# Binder Design on Gametocyte-Specific Factor 1: A Greasy Surface with a Charged Rim

The target is gametocyte-specific factor 1 from Drosophilinae, possibly one domain of it, and its binding site poses a mixed chemical problem. Helical residues L19, M20, P23 and V27 offer a greasy surface that wants to be covered. Around them sit charged groups: K31, R48 and K66 are positive, D63 and E74 negative. A loop running from C41 to T46 exposes backbone that can hydrogen-bond, and F67 and Y70 add an aromatic patch. A binder has to bury the grease without leaving the charges unanswered.

Target sequence: MADLPYGICPYDKNHRVLLMRMPGHIVKCSKNYCGPPLAICKYNATHRVLPEEMDNHLETCADQIKFNSYKISESAKNFRKEPPSCLAKDNEPVKEH

The starting binder is a 71-residue minibinder built from helices.

Starting binder sequence: SALMDLVMDTWAEVQFNGMPLAERDADRISDMTRENGYDEIADEFRRMLDEMSPSAALVIALEKIDDAENS

Backbone model:
Amino acid sequence: MADLPYGICPYDKNHRVLLMRMPGHIVKCSKNYCGPPLAICKYNATHRVLPEEMDNHLETCADQIKFNSYKISESAKNFRKEPPSCLAKDNEPVKEH
Amino acid sequence: SALMDLVMDTWAEVQFNGMPLAERDADRISDMTRENGYDEIADEFRRMLDEMSPSAALVIALEKIDDAENS
Repeated sequence: MADLPYGICPYDKNHRVLLMRMPGHIVKCSKNYCGPPLAICKYNATHRVLPEEMDNHLETCADQIKFNSYKISESAKNFRKEPPSCLAKDNEPVKEH
Repeated sequence: SALMDLVMDTWAEVQFNGMPLAERDADRISDMTRENGYDEIADEFRRMLDEMSPSAALVIALEKIDDAENS
């Protein structure tokens, strides 16, 4: 069983890459990329999507949701707020074990 | 390169553990980047840490360093 956390390269859907190695892979893979230019997510720069899809991505980006929830909790209040359940349903193979 | 390895290892710790980037790790990356002659990238890295998540800043810095090493 493949228990390691894998993601799909944004430049080639056939590339399943260990998330720990994704930055190094993207640096090389982007140089061979011939498709339309991709925008870079400011919460995780291994998230690269078409510019017109960035808004949709950011609404469901687990890294943005975690980051914004932490920031809001830290600055506004210290009440207890459970992470959204969608955080536990992230589509990455094994992200947070 | 040792610089690229440091940045990748630091990114993995930040991304895996969800921790903020430790100040001394940011200092190490900035210092080593300058030692390799990439002062402008080091300045940009510090600025990016104010504007985006550390995870994103680390990957963008990695890409800029690779471009500089291969240009």

In this starting design, W11 and F16 on helix 1 cover the greasy surface, S53 in a loop hydrogen-bonds to the target's loop, and E63, D66 and D67 on helix 4 face the positive charges. All structures and outcomes here are computed by a prediction model, not measured, and real binding may differ.

Each step tries one or two substitutions on the parent, meaning the best design so far.

## Step 1: Q15M and E63M

Both substitutions replace a polar side chain with methionine. On helix 1, the binder's Q15 hydrogen-bonds to target D63. On helix 4, E63 lies against V27 and forms a salt bridge with R48.

The Q15M, E63M variant of the binder is predicted to lose affinity, so the parent stays. The model no longer places this variant with confidence, so no new contacts can be read. Methionine cannot pair with R48's charge, which may contribute, but the two changes cannot be separated.

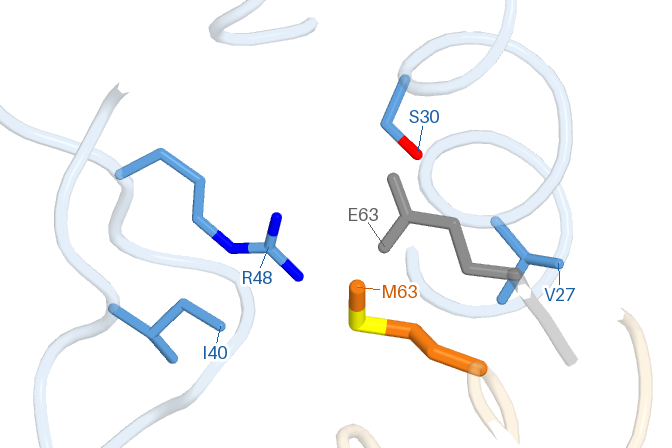
Close-up of E63M, with the old side chain in gray, the new one in orange and target residues V27, S30, I40 and R48 in blue. These views use one predicted model apiece and draw its polar contacts as dashes; some don't hold up in repeat predictions, and the text doesn't count them.

## Step 2: D66T

D66 sits on helix 4, where it touches V27 and forms a salt bridge with K31. Threonine is similar in size but uncharged.

D66T vs. the parent, predicted binding: a tie. The parent is kept. T66 still rests against V27 but gives up the salt bridge. The neighboring D67 also pairs with K31 in the parent, which may be why the loss costs so little.

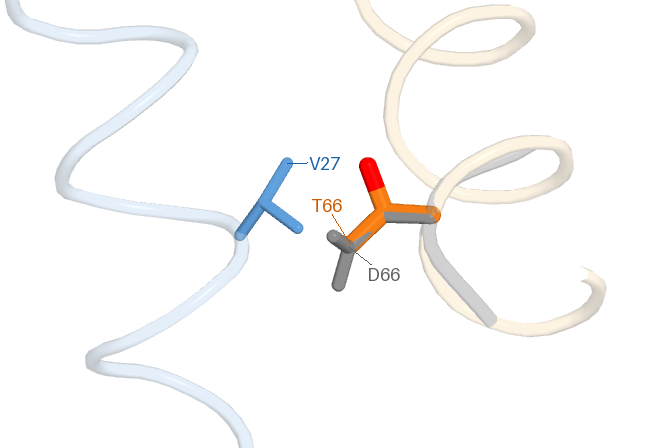
Close-up of D66T beside target residue V27, with the old binder laid onto the new pose.

## Step 3: S55K

S55 lies near the start of helix 4 and makes only slight contact with Y43 and N44. Lysine is much longer and carries a positive charge.

Relative to the parent, S55K is predicted to bind better, and by a large margin. It becomes the new parent. K55 now lies against N44 and forms a salt bridge with D63, while its backbone hydrogen-bonds with the backbone of A45. Q15 loses its hydrogen bond to D63 in the exchange. The likely reason for the gain is charge: a positive side chain now answers the target's negative D63.

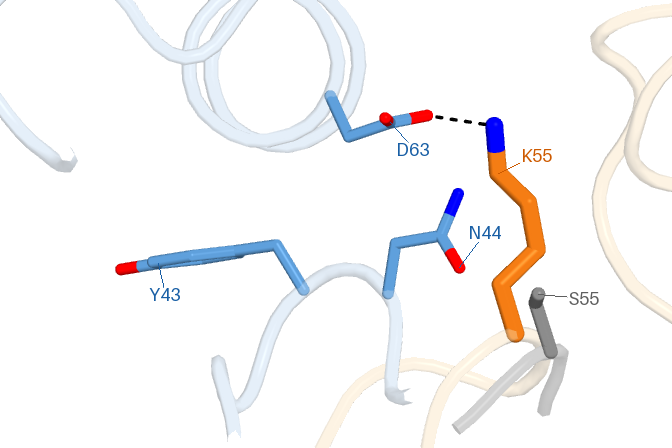
Close-up of S55K with target residues Y43, N44 and D63.

## Step 4: M52E and E63W

M52, in the loop before helix 4, touches K42 and becomes glutamate. E63, still lying against V27 and paired with R48, becomes tryptophan.

M52E with E63W yields a binder that, compared to the parent, is predicted to grip the target much less firmly. The parent remains. Again the model finds no placement it trusts, so there are no new contacts to describe. Tryptophan cannot replace the salt bridge to R48, a plausible part of the problem, though the share owed to M52E is unknown.

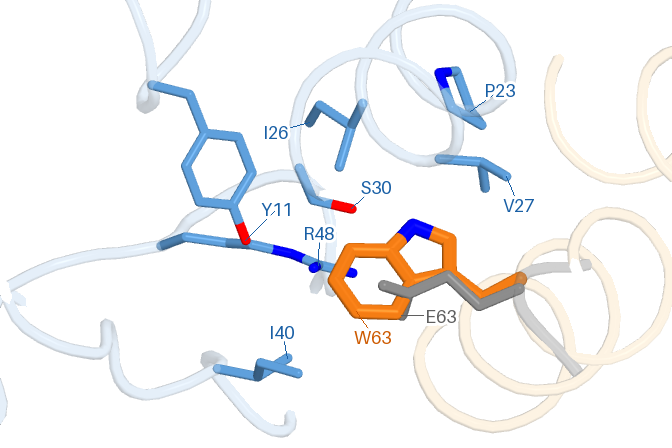
Close-up of E63W, laid onto the earlier design's pose, with target residues including P23, V27, I40 and R48.

## Step 5: P20R

P20, on helix 2, has no steady contact with the target. Arginine brings length and a positive charge.

The P20R variant of the binder is predicted to keep its affinity, and the parent is not replaced. R20 does reach the target, lying against Y70 and hydrogen-bonding to it, and I60 on helix 4 picks up a contact with A45. The contacts do not explain why these additions bring no predicted gain.

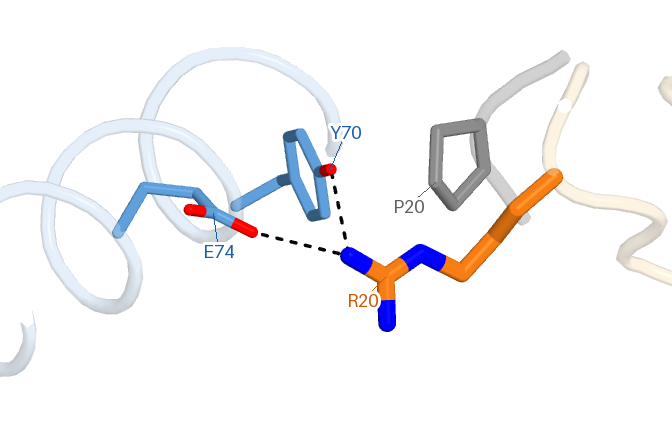
Close-up of P20R with target residues Y70 and E74.

## Step 6: S53I

S53 is a busy loop residue. Its backbone hydrogen-bonds with the backbone of K42, its side chain hydrogen-bonds to the backbone of K42 and Y43, and it touches Y43 and F67. Isoleucine is bulkier and purely greasy.

S53I vs. the parent, predicted binding: a large advantage to the parent, which stays in place. The variant has no reliable predicted pose. Isoleucine has no hydroxyl, so it cannot make the serine side chain's hydrogen bonds, and that probably accounts for at least some of the loss.

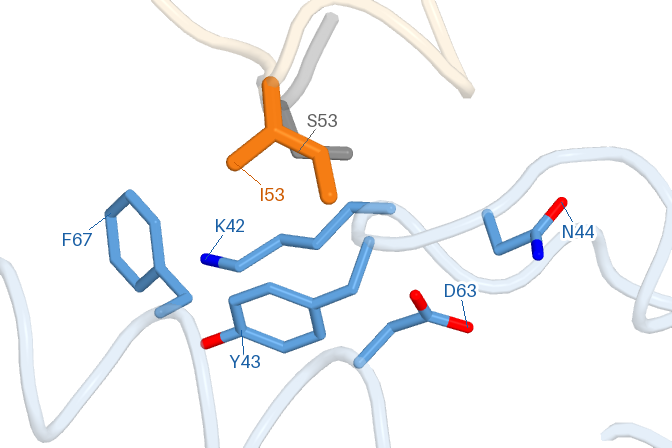
Close-up of S53I with target residues K42, Y43, N44, D63 and F67.

## Step 7: D50L

D50, on helix 3, makes no steady contact with the target. The substitution trades a charge for a greasy side chain.

Relative to the parent, D50L is predicted to bind about the same, so the parent carries on. L50 makes no steady contact either. With nothing lost or gained at the interface, a predicted tie is unsurprising.

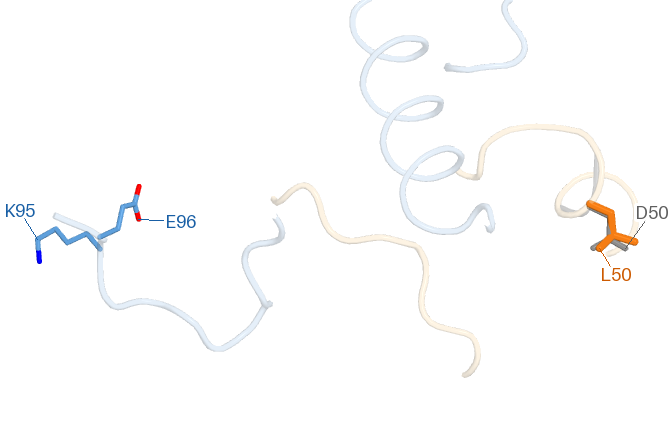
Close-up of D50L with target residues K95 and E96.

## Step 8: P20E and L21A

These neighbors on helix 2 both lack steady target contacts in the parent. P20 becomes glutamate, and L21 shrinks to alanine.

P20E with L21A yields a binder that, compared to the parent, is predicted to grip the target more firmly. It becomes the new parent. E20 now touches Y70, while A21 still touches nothing steadily. Nearby, M19 gains contacts with F67 and Y70, and E23 gains a hydrogen bond to Y70. On helix 1, W11 loses M20, F16 loses L19, and Q15 loses a hydrogen bond to N44. The gain may come from helix 2 engaging the aromatic patch, but the credit cannot be divided between the two substitutions.

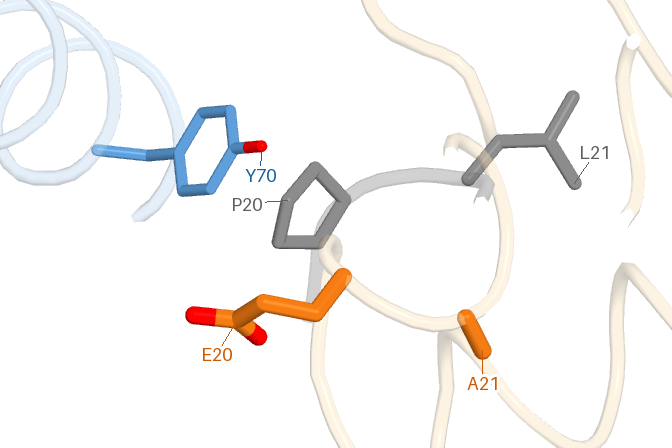
Close-up of P20E and L21A with target residue Y70.

## Step 9: M4T

M4, near the beginning of helix 1, has no steady contact with the target. Threonine is smaller and more polar.

The M4T variant of the binder is predicted to keep its affinity, and the parent stays. T4 makes no steady contact, which fits a position that plays no direct part in the interface.

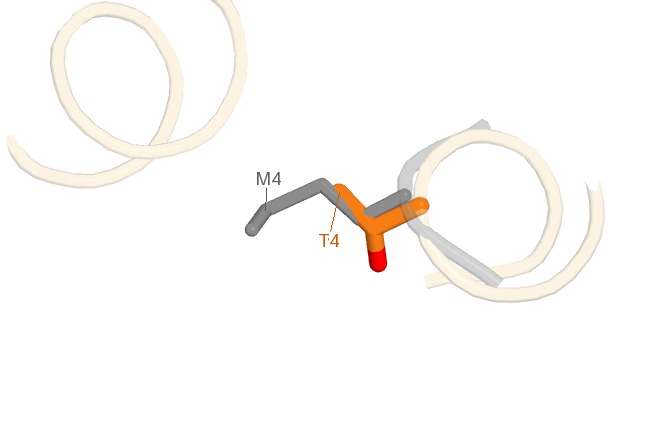
Close-up of M4T, where no target residue is close enough to be drawn.

## Step 10: W11F

W11, on helix 1, covers L19, P23 and T46. Phenylalanine keeps an aromatic ring but is smaller.

W11F vs. the parent, predicted binding: advantage to the parent, which is retained. F11 still covers P23 and T46 but no longer reaches L19. M19 gains a contact with K66, evidently not enough to compensate. The smaller ring probably leaves some of the greasy surface uncovered.

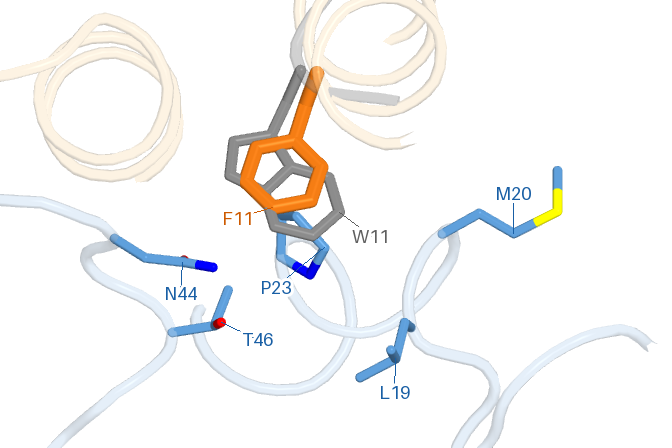
Close-up of W11F with target residues L19, M20, P23, N44 and T46.

## Step 11: E23L

E23, on helix 2, hydrogen-bonds to Y70 but also sits near E74, which carries the same negative charge. Leucine would remove both the bond and the repulsion.

Relative to the parent, E23L is predicted to bind worse, so the parent holds. L23 makes only marginal contact with Y70. Leucine cannot hydrogen-bond through its side chain, and losing that bond seems to matter more than easing the like charges.

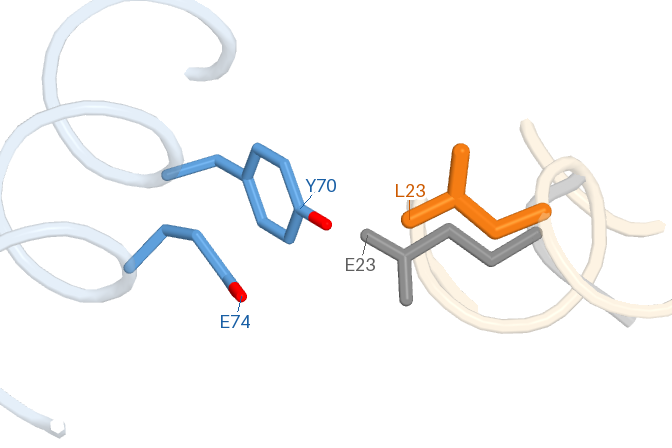
Close-up of E23L with target residues Y70 and E74.

## Step 12: W11Y and A21V

W11, covering L19, P23 and T46, becomes tyrosine. A21, which has no steady contact, becomes the slightly larger valine.

W11Y with A21V yields a binder that, compared to the parent, is predicted to grip the target less firmly. The parent is unchanged. Y11 touches M20, P23 and T46 and hydrogen-bonds to N44, but loses L19; V21 touches nothing steadily. Q15 gains M20 and V59 gains T46, while F16 loses P5, M19 loses F67, and E23 loses its bond to Y70. Tyrosine's smaller ring system may be one cause, as with phenylalanine, but A21V could also contribute.

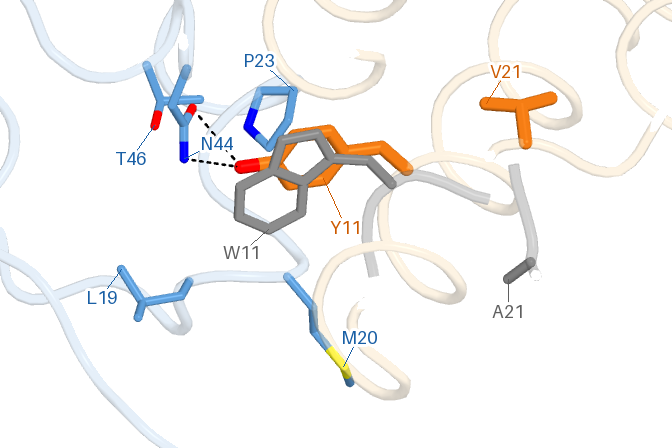
Close-up of W11Y and A21V with target residues L19, M20, P23, N44 and T46.

## Step 13: Q15L

Q15, on helix 1, now has only slight contact with L19 and N44. Leucine is of similar size but greasy.

The Q15L variant of the binder is predicted to gain affinity, and it becomes the new parent. L15 lies against L19 and M20. Around it, M8 gains P23, and W11 gains M20 and a side-chain hydrogen bond to the backbone of L19, though it no longer packs against L19. A56 loses N44. The likely reason is a match in polarity: a greasy side chain now meets greasy neighbors.

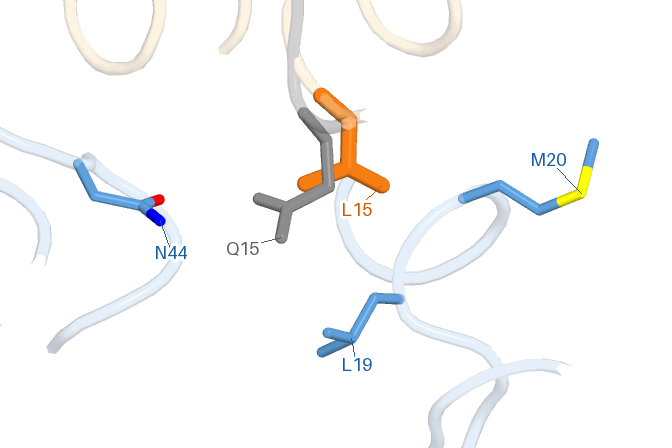
Close-up of Q15L with target residues L19, M20 and N44.

## Step 14: K55G and E63D

K55 holds its salt bridge with target D63, its contact with N44 and its backbone bond with A45, despite sitting near the like-charged K66. It becomes glycine. E63, which touches V27 and pairs with R48, becomes the shorter aspartate.

K55G with E63D vs. the parent, predicted binding: a large advantage to the parent, which stays. G55 has no steady contact, whereas the binder's new D63 keeps V27 and R48 and adds a salt bridge with K31. Elsewhere, W11 regains L19 and D66 pairs with K28, but M8 loses P23, L15 loses M20, and W11 loses its bond to L19. Losing lysine's charge is a likely cause, though the second substitution leaves room for doubt.

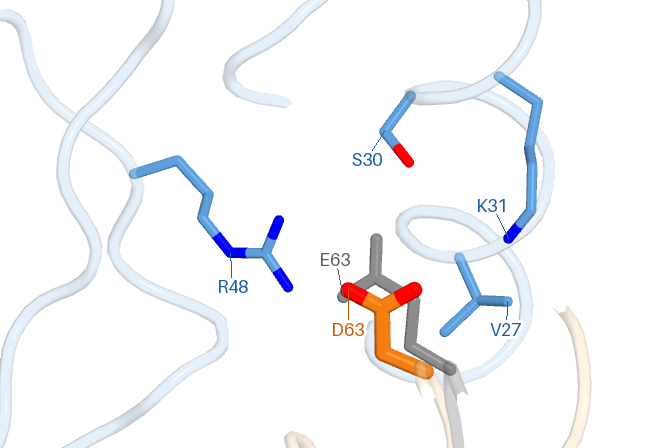
Close-up of E63D with target residues V27, S30, K31 and R48.

## Step 15: E23S and D67E

E23, hydrogen-bonded to Y70 and close to E74, becomes serine. D67, on helix 4 and paired with K31, becomes the longer glutamate.

Relative to the parent, E23S with D67E is predicted to bind worse, so the parent remains. Neither S23 nor E67 makes a steady contact. Serine is shorter than glutamate, which may explain the lost bond to Y70, but the salt bridge to K31 disappears too, and the two losses cannot be weighed apart.

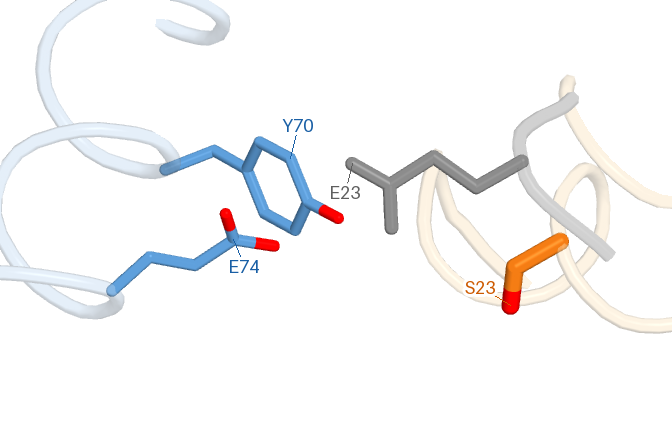
Close-up of E23S with target residues Y70 and E74.

## Step 16: S53Y and A56V

S53, with its hydrogen bonds to K42 and Y43, becomes tyrosine. A56, on helix 4 against K42, becomes valine.

S53Y with A56V yields a binder that, compared to the parent, is predicted to grip the target much less firmly. The parent is kept. Y53 still touches Y43 and F67 but loses every hydrogen bond, while V56 widens its contacts to K42, Y43, N44 and A45. The binder shifts on the target, M19 loses K66 and F67, and M52 loses K42. Tyrosine's bulk may be part of the cause, though A56V may share the blame.

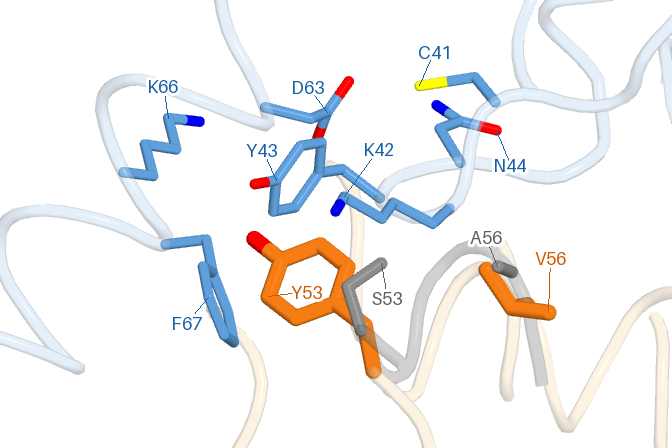
Close-up of S53Y and A56V with target residues including K42, Y43, N44 and F67.

## Step 17: K55N and L62I

K55, with its salt bridge to D63, becomes the shorter, uncharged asparagine. L62, on helix 4 against P23 and V27, becomes isoleucine.

The K55N, L62I variant of the binder is predicted to lose affinity, and heavily, so the parent stands. N55 still touches N44 and hydrogen-bonds to D63, but the salt bridge and the backbone bond with A45 are gone. I62 keeps P23 and loses V27. A56 gains N44 and A45, while M8 loses P23 and S53's side chain loses its bond to the backbone of K42. The missing positive charge probably matters, but L62I may as well.

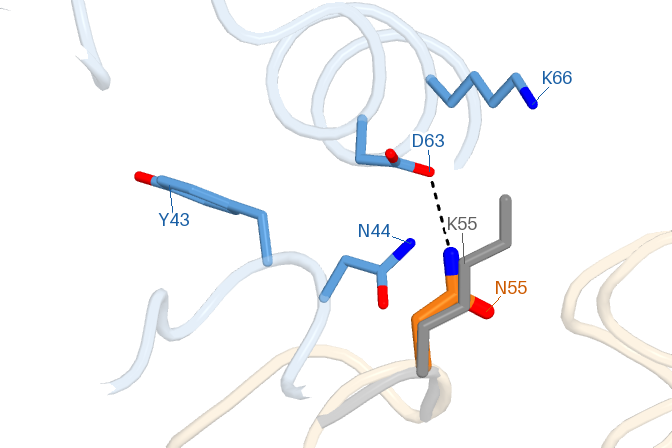
Close-up of K55N with target residues Y43, N44, D63 and K66.

## The final design

The best design is the parent from step 13. It differs from the start by S55K, P20E, L21A and Q15L, and it is predicted to bind far better than the start, with a confidently modelled interface.

Final binder sequence: SALMDLVMDTWAEVLFNGMEAAERDADRISDMTRENGYDEIADEFRRMLDEMSPKAALVIALEKIDDAENS

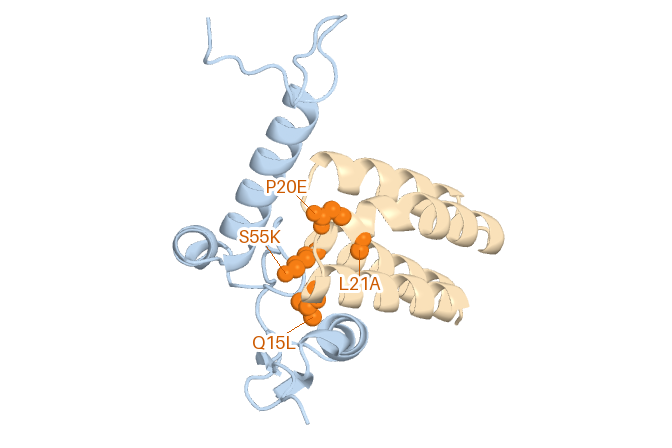
The whole final complex, with the target in pale blue, the binder in pale orange and the side chains that differ from the start as orange spheres.

## What this target wants from a binder

The predictions favor a greasy helix 1 against L19, M20 and P23. At position 11 they prefer tryptophan: phenylalanine alone is predicted to do worse, as is tyrosine in a pair. At position 15 they prefer leucine to glutamine; methionine there was tried only alongside a change at E63, so it remains unjudged.

Position 55 wants a long, positive side chain facing target D63. Lysine is predicted to be far better than serine, and glycine and asparagine both fare badly in the model, though each came with a second substitution. Position 53 wants a small side chain that can hydrogen-bond to the target's loop backbone. Isoleucine is predicted to be costly there, and so is tyrosine in its pair.

On helix 2, the predictions favor glutamate at 23, within reach of Y70. Glutamate at 20 with alanine at 21 is predicted to help as a pair, while arginine at 20 gains nothing despite touching Y70. A new contact is therefore no guarantee of a better predicted binder.

On helix 4, keeping E63 opposite R48 looks prudent, since every variant that changed it was predicted to do worse, but always with a partner. D66 tolerates threonine in the model, so not every salt bridge appears essential. Positions 4 and 50, which make no steady contact, look neutral to the changes tried. What to avoid, by these predictions, is removing the lysine at 55, putting bulk at 53, or shrinking the aromatic side chain at 11.